Designing a minibinder against a DUF86 domain-containing protein

The site on this target, a DUF86 domain-containing protein from a Candidatus Bathyarchaeota archaeon, posed a problem of mixed chemistry. Its helices presented leucines, isoleucines and alanines among arginines and acidic residues, so a binder had to cover hydrocarbon without stranding the charges beside it. The starting design, a 78-residue minibinder, approached it with its second and third helices. All structures and binding changes described here were computational predictions, not observations.

Target sequence: MKGVGIMQSREEILNILIDALLEEIAKTTEELREASPSQRQKLRYTLRDLSLALARLLDRLPEETDIEQWWREIERKIPKERVLRIREKALTVKQASKTVKG

Starting binder sequence: MEDLDARQLEREFKEIKRRAKGSSPNSTIDLLFELLEAFFRNSSSSPDVLKFAAKMVARYIKEQTQQFDEDEEEFRRR

This is the structural model for those sequences.
């Protein structure tokens, strides 16, 4: 129906955003494996920025969210080393939120 | 994608990107996510539009990284 009343929950909105961003991270990770030395440096910076964006997006999830389910999905799509970097950035984002420095 | 909401979202994306030219990518990305949450919670757009918006954010990030390769350390240090 074209009526109103089917509002996506905040979590559903974030899930779609997270999934799309995670797909981009996975694709860029694969590109990095086959990149030339100069392209690797650019791709590494791209991955850093995408990872930080994902971390910021994860920080927007409601506190009651099952974040462990998201970490399991991320771990399935991304090499473990990258997952650890994303998790580190997520902690940094949370700390920055509290200090209000930015 | 043919939704009127997608057109409005694209216009708002362009405005945020323009205002954020001197800002860090982190600040701009936060504004884009806030926009997407507000836009979608109004129930005026389909999930397909939101998925499209997420891809626009990813594309914005890739575009900013290319610009940063020329002055990346200086820009990021701020």
């Amino acid at each position: 129906m074209k009526g109103v009343g089917i509002m996506q929950s905040r979590e559903e909105i974030l899930n779609i955003l997270i999934d799309a961003l995670l797909e981009e991270i996975a694709k860029t990770t694969e590109e990095l494996r086959e990149a030339s030395p100069s392209q690797r440096q650019k791709l590494r910076y791209t991955l850093r920025d995408l990872s930080l964006a994902l971390a910021r997006l994860l920080d927007r999830l409601p506190e009651e969210t099952d974040i462990e389910q998201w970490w399991r999905e991320i771990e399935r799509k991304i090499p473990k080393e990258r997952v650890l970097r994303i998790r580190e950035k997520a902690l940094t984002v949370k700390q920055a939120s509290k200090t209000v420095k930015g | 994608m043919e939704d009127l909401d997608a057109r409005q979202l694209e216009r708002e994306f362009k405005e945020i990107k323009r205002r954020a030219k001197g800002s860090s990518p982190n600040s701009t990305i936060d504004l884009l996510f806030e926009l997407l949450e507000a836009f979608f919670r109004n129930s005026s757009s389909s999930p397909d539009v939101l998925k499209f918006a997420a891809k626009m954010v990813a594309r914005y990030i890739k575009e900013q990284t290319q610009q940063f390769d020329e002055d990346e350390e200086e820009f990021r240090r701020r």

Variant 1. With valine in place of Ile61, the predicted affinity for the target held steady. Both side chains rested against the target's Asp49 and Leu50, which suggested that the smaller branched residue still reached what mattered. The starting design remained the best so far.

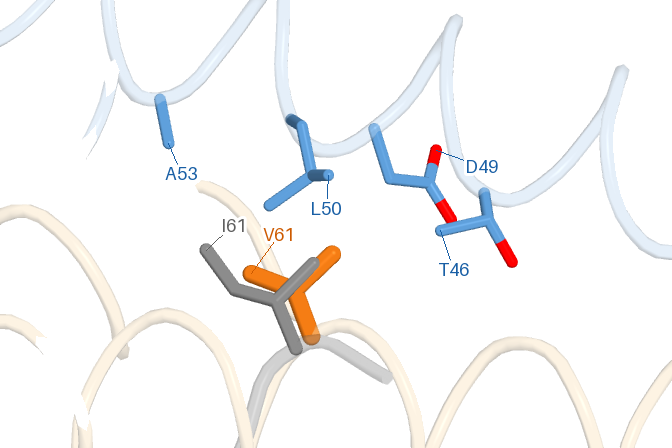
Valine in place of binder Ile61 near target Asp49 and Leu50, with the old side chain gray, the new one orange and target residues blue. Throughout, dashed lines are the polar contacts of just the one model drawn; the text counts only contacts that most of the models share.

Variant 2. With glycine in place of Ala58, the binder was predicted to bind far less tightly. The alanine had touched the target's Glu24, and without it no reliable complex could be modeled. Glycine removes the side chain and loosens a helix, and either effect could have contributed. Alanine was retained.

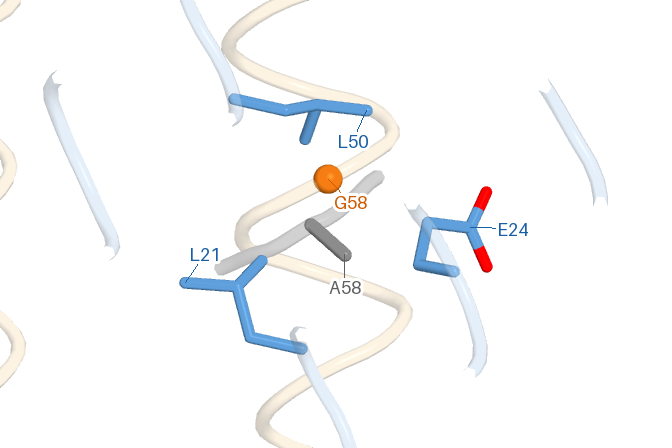
Glycine in place of binder Ala58, with target Leu21, Glu24 and Leu50.

Variant 3. After valine in place of Ile29, isoleucine in place of Phe33, alanine in place of Arg41 and arginine in place of Lys62, the computed affinity was lower. On the target, the binder's Ile29 had met Ala53, Phe33 had covered Leu57 and Arg60, and Lys62 had paired with Glu24, while Arg41 was peripheral. The new binding mode was uncertain. Shrinking hydrophobic side chains was a plausible cause, but no edit was isolated, and none was kept.

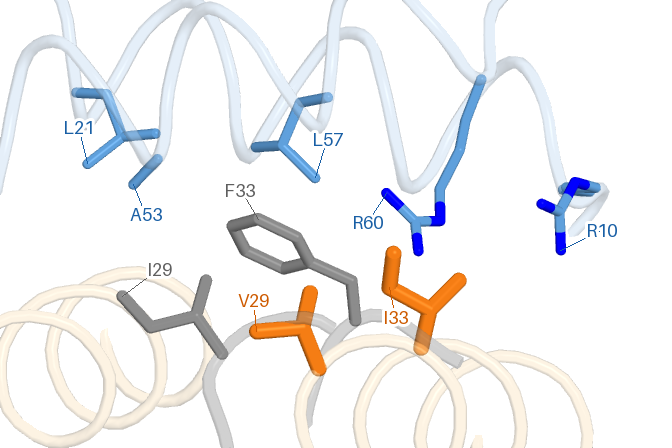
Isoleucine in place of binder Phe33 and valine in place of Ile29, with target Ala53, Leu57 and Arg60.

Variant 4. Introduced into the binder, glutamate in place of Phe33 severely compromised the predicted affinity. The ring had lain against the target's Leu57 and Arg60. A carboxylate might have paired with that arginine, yet no dependable arrangement emerged, suggesting that the position needed broad nonpolar cover more than a complementary charge. Phenylalanine stayed.

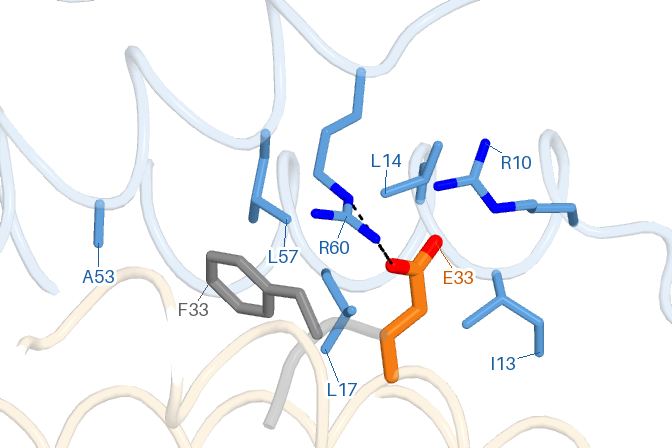
Glutamate in place of binder Phe33, with target Leu17, Leu57 and Arg60.

Variant 5. When leucine in place of Phe40 was modeled, the complex was destabilized. The phenylalanine had covered the target's Ile13, whereas the variant could not be placed with confidence. Hydrophobicity alone was apparently insufficient, and the ring's reach or flat face may have mattered. The edit was dropped.

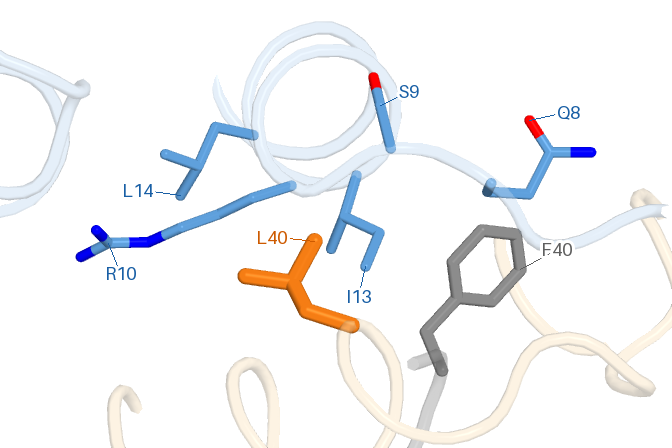
Leucine in place of binder Phe40, laid onto the earlier design's pose, with target Arg10, Ile13 and Leu14.

Variant 6. The binding prediction for glutamine in place of Glu34 was essentially no change. Acid and amide alike only grazed the target's Arg60, so the charge probably contributed little. The binder's Pro47 picked up a contact with target Ile16, but the starting design was still the best so far.

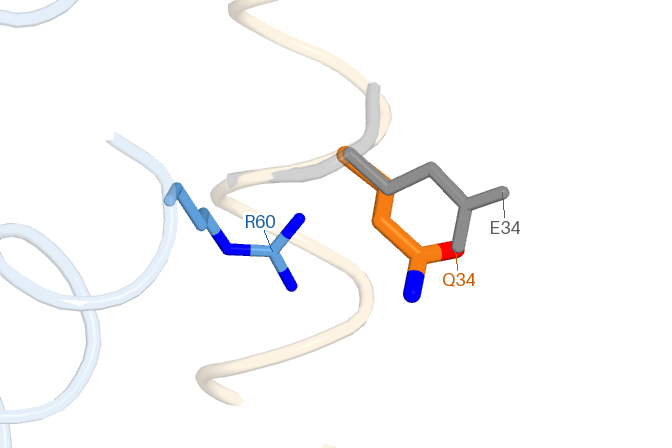
Glutamine in place of binder Glu34, with target Arg60.

Variant 7. With tryptophan in place of Ile29, tyrosine in place of Phe40, phenylalanine in place of Leu50 and glutamine in place of Arg76, the predicted affinity fell sharply. The binder's Ile29 had faced target Ala53, and its Phe40 and Leu50 had converged on target Ile13, with Leu50 also reaching Ile16 and Leu17. Larger aromatics may have crowded these surfaces, but the modeled complex was too uncertain to show it. The set was discarded.

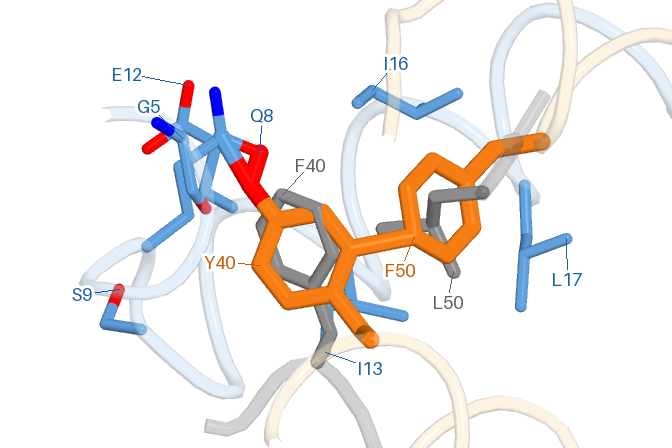
Tyrosine in place of binder Phe40 and phenylalanine in place of Leu50, with target Ile13, Ile16 and Leu17.

Variant 8. With aspartate in place of Asn26, asparagine in place of Glu37, phenylalanine in place of Arg41 and valine in place of Arg76, the binder was expected to bind much less tightly. Its Asn26 had touched target Leu52 and Arg56, and its Glu37 had formed salt bridges with target Arg10 and Arg60. The replaced arginines had been marginal. Losing that carboxylate was a reasonable suspect, though only a suspect given the simultaneous edits and unresolved binding mode. None was kept.

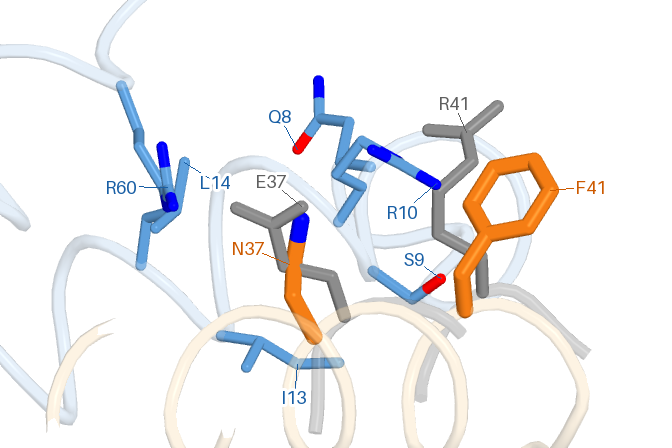
Asparagine in place of binder Glu37 and phenylalanine in place of Arg41, with target Arg10, Ile13 and Arg60.

Variant 9. After isoleucine in place of Ala58, the predicted affinity was higher. Where alanine had reached only the target's Glu24, isoleucine also met Ala20 and Leu21. Taken with the glycine result, this suggested an underfilled hydrophobic space that rewarded more hydrocarbon. This variant became the best design so far.

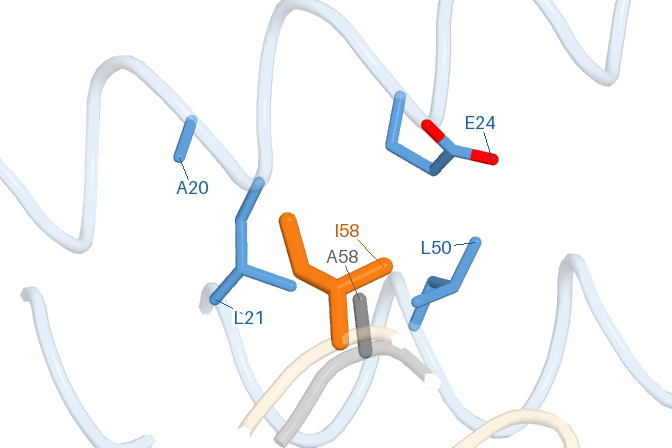
Isoleucine in place of binder Ala58, with target Ala20, Leu21 and Glu24.

Variant 10. Introduced into the binder, glycine in place of Glu73 conserved the computed affinity. Neither residue made lasting contact with the target, which probably explained why glycine was tolerated here, near the end of the third helix, unlike at binder position 58. It was not carried forward.

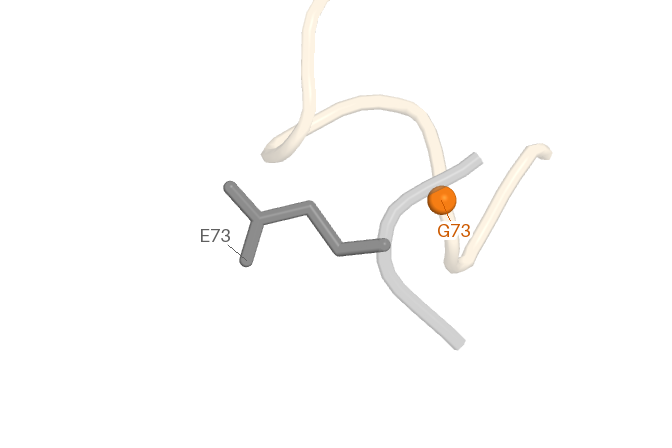
Glycine in place of binder Glu73, with the old binder laid onto the new pose and no target residue close enough to draw.

Variant 11. When isoleucine in place of Leu50 was modeled, the complex was stabilized. Both isomers contacted the target's Ile13 and Ile16, so the local contacts did not explain the gain. Elsewhere, the binder's Lys51 formed a salt bridge with target Glu23, and its Glu34 replaced Phe33 against target Arg60. The different branching may have reseated the helices slightly. This became the best design so far.

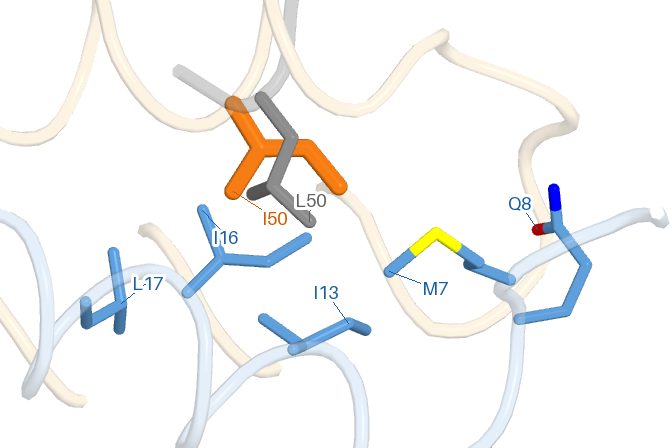
Isoleucine in place of binder Leu50, with target Ile13, Ile16 and Leu17.

Variant 12. The binding prediction for aspartate in place of Ser45 was a loss. This loop serine had brushed the target's Gln8, while the aspartate held no stable contact and the binder shifted. Its Lys51 lost the salt bridge to target Glu23, and its Asp30 gained one to target Arg60. The cost may have come from this repositioning, and serine was retained.

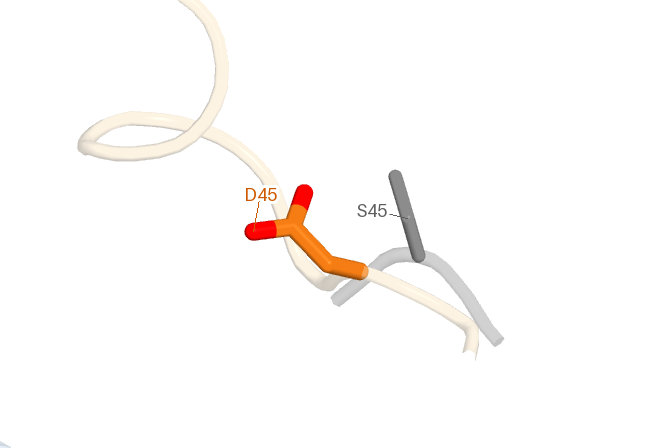
Aspartate in place of binder Ser45, with no target residue close enough to draw.

Variant 13. With isoleucine in place of Leu36, alanine in place of Ser44, valine in place of Asp69 and serine in place of Arg78, the predicted affinity rose. The binder's Ile36 kept the contact with target Leu17, and Ser78 stayed clear. At previously unengaged positions, its Ala44 met target Gly5 and its Val69 met target Lys42 and Tyr45. The binder's Gln66 also hydrogen-bonded to that lysine, although its Glu34 and Lys51 lost their salt bridges. Extra nonpolar contact at the edges plausibly helped, but no single edit could be credited. All four entered the best design so far.

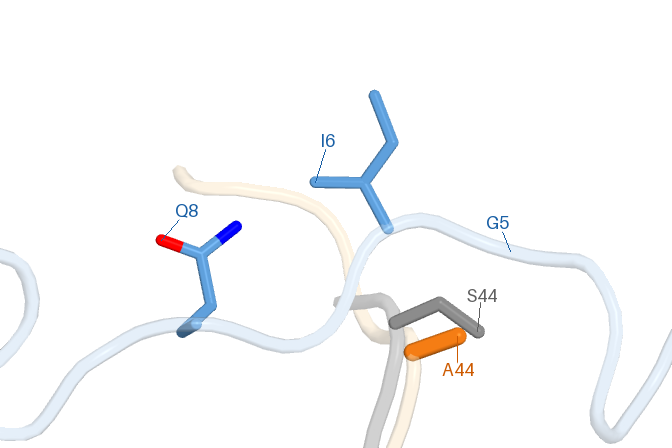
Alanine in place of binder Ser44, with target Gly5, Ile6 and Gln8.

Variant 14. With glutamate in place of Gln66, the binder was predicted to bind about as tightly. A hydrogen bond to the target's Lys42 became a salt bridge. Charged groups are costly to strip of water, which may have offset the added attraction. Glutamine stayed.

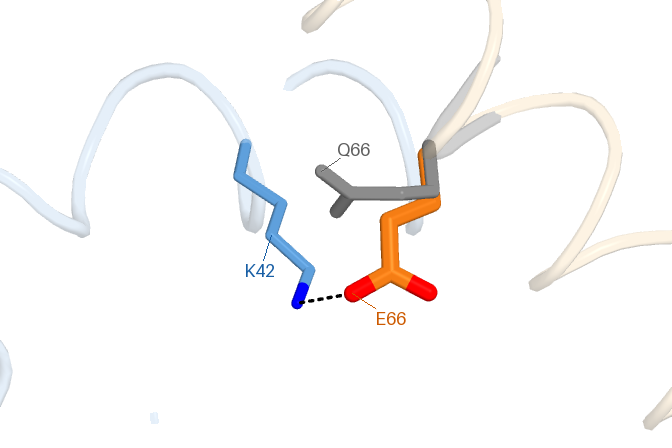
Glutamate in place of binder Gln66, with target Lys42.

Variant 15. After phenylalanine in place of Val57, the computed affinity was lower. The valine had made no persistent contact, whereas the ring reached the target's Leu17, Leu21, Ala53 and Leu57. However, the binder's Glu37 lost target Leu14 and its salt bridge with Arg60, and its Ile50 lost target Gln8. The ring may have acted as a wedge, making new contacts at the expense of established ones. It was not kept.

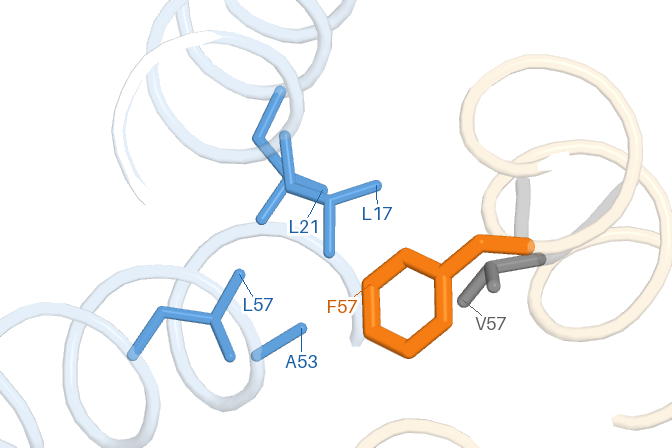
Phenylalanine in place of binder Val57, with target Leu17, Leu21, Ala53 and Leu57.

Variant 16. Introduced together, glutamine in place of Glu34, tyrosine in place of Phe40, leucine in place of Pro47 and glutamine in place of Thr65 greatly compromised the predicted affinity. The binder's Tyr40 and Leu47 both reached target Gln8, while its Ile50 lost that residue and Ile13. Its Gln65 still touched target Tyr45 and Thr46 but lacked threonine's hydrogen bond to Asp49. Either disturbance could have mattered, whereas the edit at 34 had earlier been neutral alone. All were dropped.

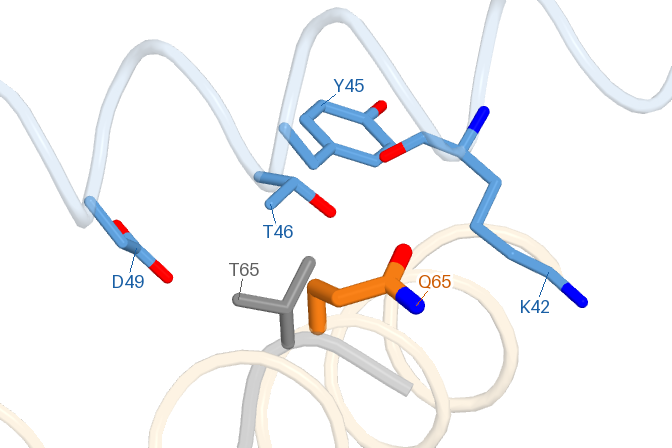
Glutamine in place of binder Thr65, with target Tyr45, Thr46 and Asp49.

Variant 17. When tyrosine in place of Asp30, methionine in place of Ile36, tryptophan in place of Glu37 and isoleucine in place of Ala54 were modeled, the complex was strongly destabilized. The new aromatics lay against the target's arginines but gave up the salt bridges from binder position 30 to Arg56 and from 37 to Arg10 and Arg60. The binder's Met36 lost target Leu17, and its Ile54 added target Ala20 and Leu21. Bulk apparently could not replace charge pairing, though the causes were inseparable. The best design so far was unchanged.

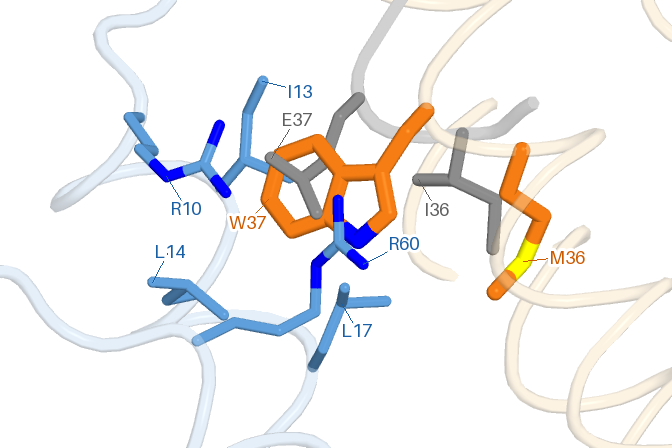
Tryptophan in place of binder Glu37 and methionine in place of Ile36, with target Arg10, Leu17 and Arg60.

Variant 18. The binding prediction for lysine in place of Asn26, methionine in place of Glu37, alanine in place of Ile61 and methionine in place of Phe68 was a loss. The binder's Lys26 left target Arg56 for Asp49 and Leu52, and its Met37 made nonpolar contacts but no salt bridges. Its Ala61 no longer reached target Asp49 and Leu50, nor its Met68 target Tyr45. Any of these might have contributed, and none was kept.

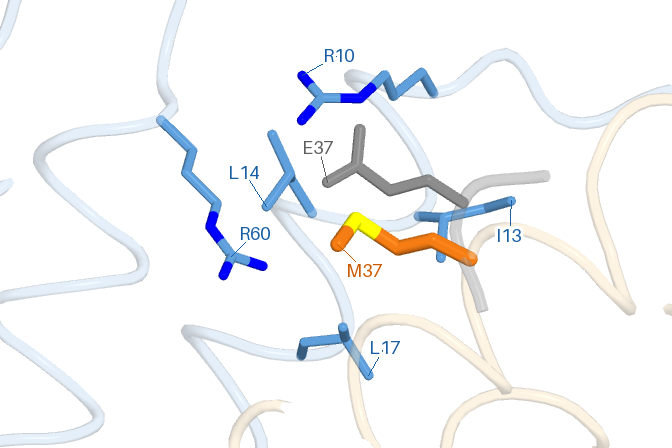
Methionine in place of binder Glu37, with target Arg10, Leu14, Leu17 and Arg60.

The best design overall was variant 13, which had a confidently modeled interface and was predicted to bind far better than the start. It carried Ile36, Ala44, Ile50, Ile58, Val69 and Ser78.

Final binder sequence: MEDLDARQLEREFKEIKRRAKGSSPNSTIDLLFELIEAFFRNSASSPDVIKFAAKMVIRYIKEQTQQFVEDEEEFRRS

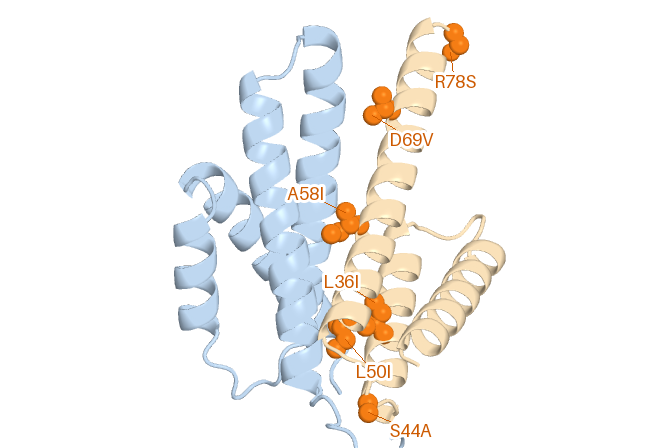
The final complex, with the target pale blue, the binder pale orange and side chains that differ from the start as orange spheres.

The predictions favored closely fitted hydrophobic side chains on the target's nonpolar surface. In the binder, that meant phenylalanine at 33 over target Leu57 and Arg60, phenylalanine at 40 over target Ile13, isoleucine at 50 against target Ile13, Ile16 and Leu17, and isoleucine at 58 against target Leu21 and Glu24. Either isoleucine or valine served at binder position 61.

Around this core, the favored design matched the target's charges: binder Asp30 with target Arg56, Glu37 with Arg10 and Arg60, Lys62 with Glu24, and Thr65 with Asp49. Its Ala44 and Val69 extended the edges, and its Ile36 met target Leu17. Support for these positions was less direct, since they were edited only in groups, although every variant lacking Glu37 fared worse.

The predictions argued against glycine at binder position 58, glutamate at 33, leucine at 40, aspartate at 45 and phenylalanine at 57. Added contacts were unpromising when they displaced existing ones.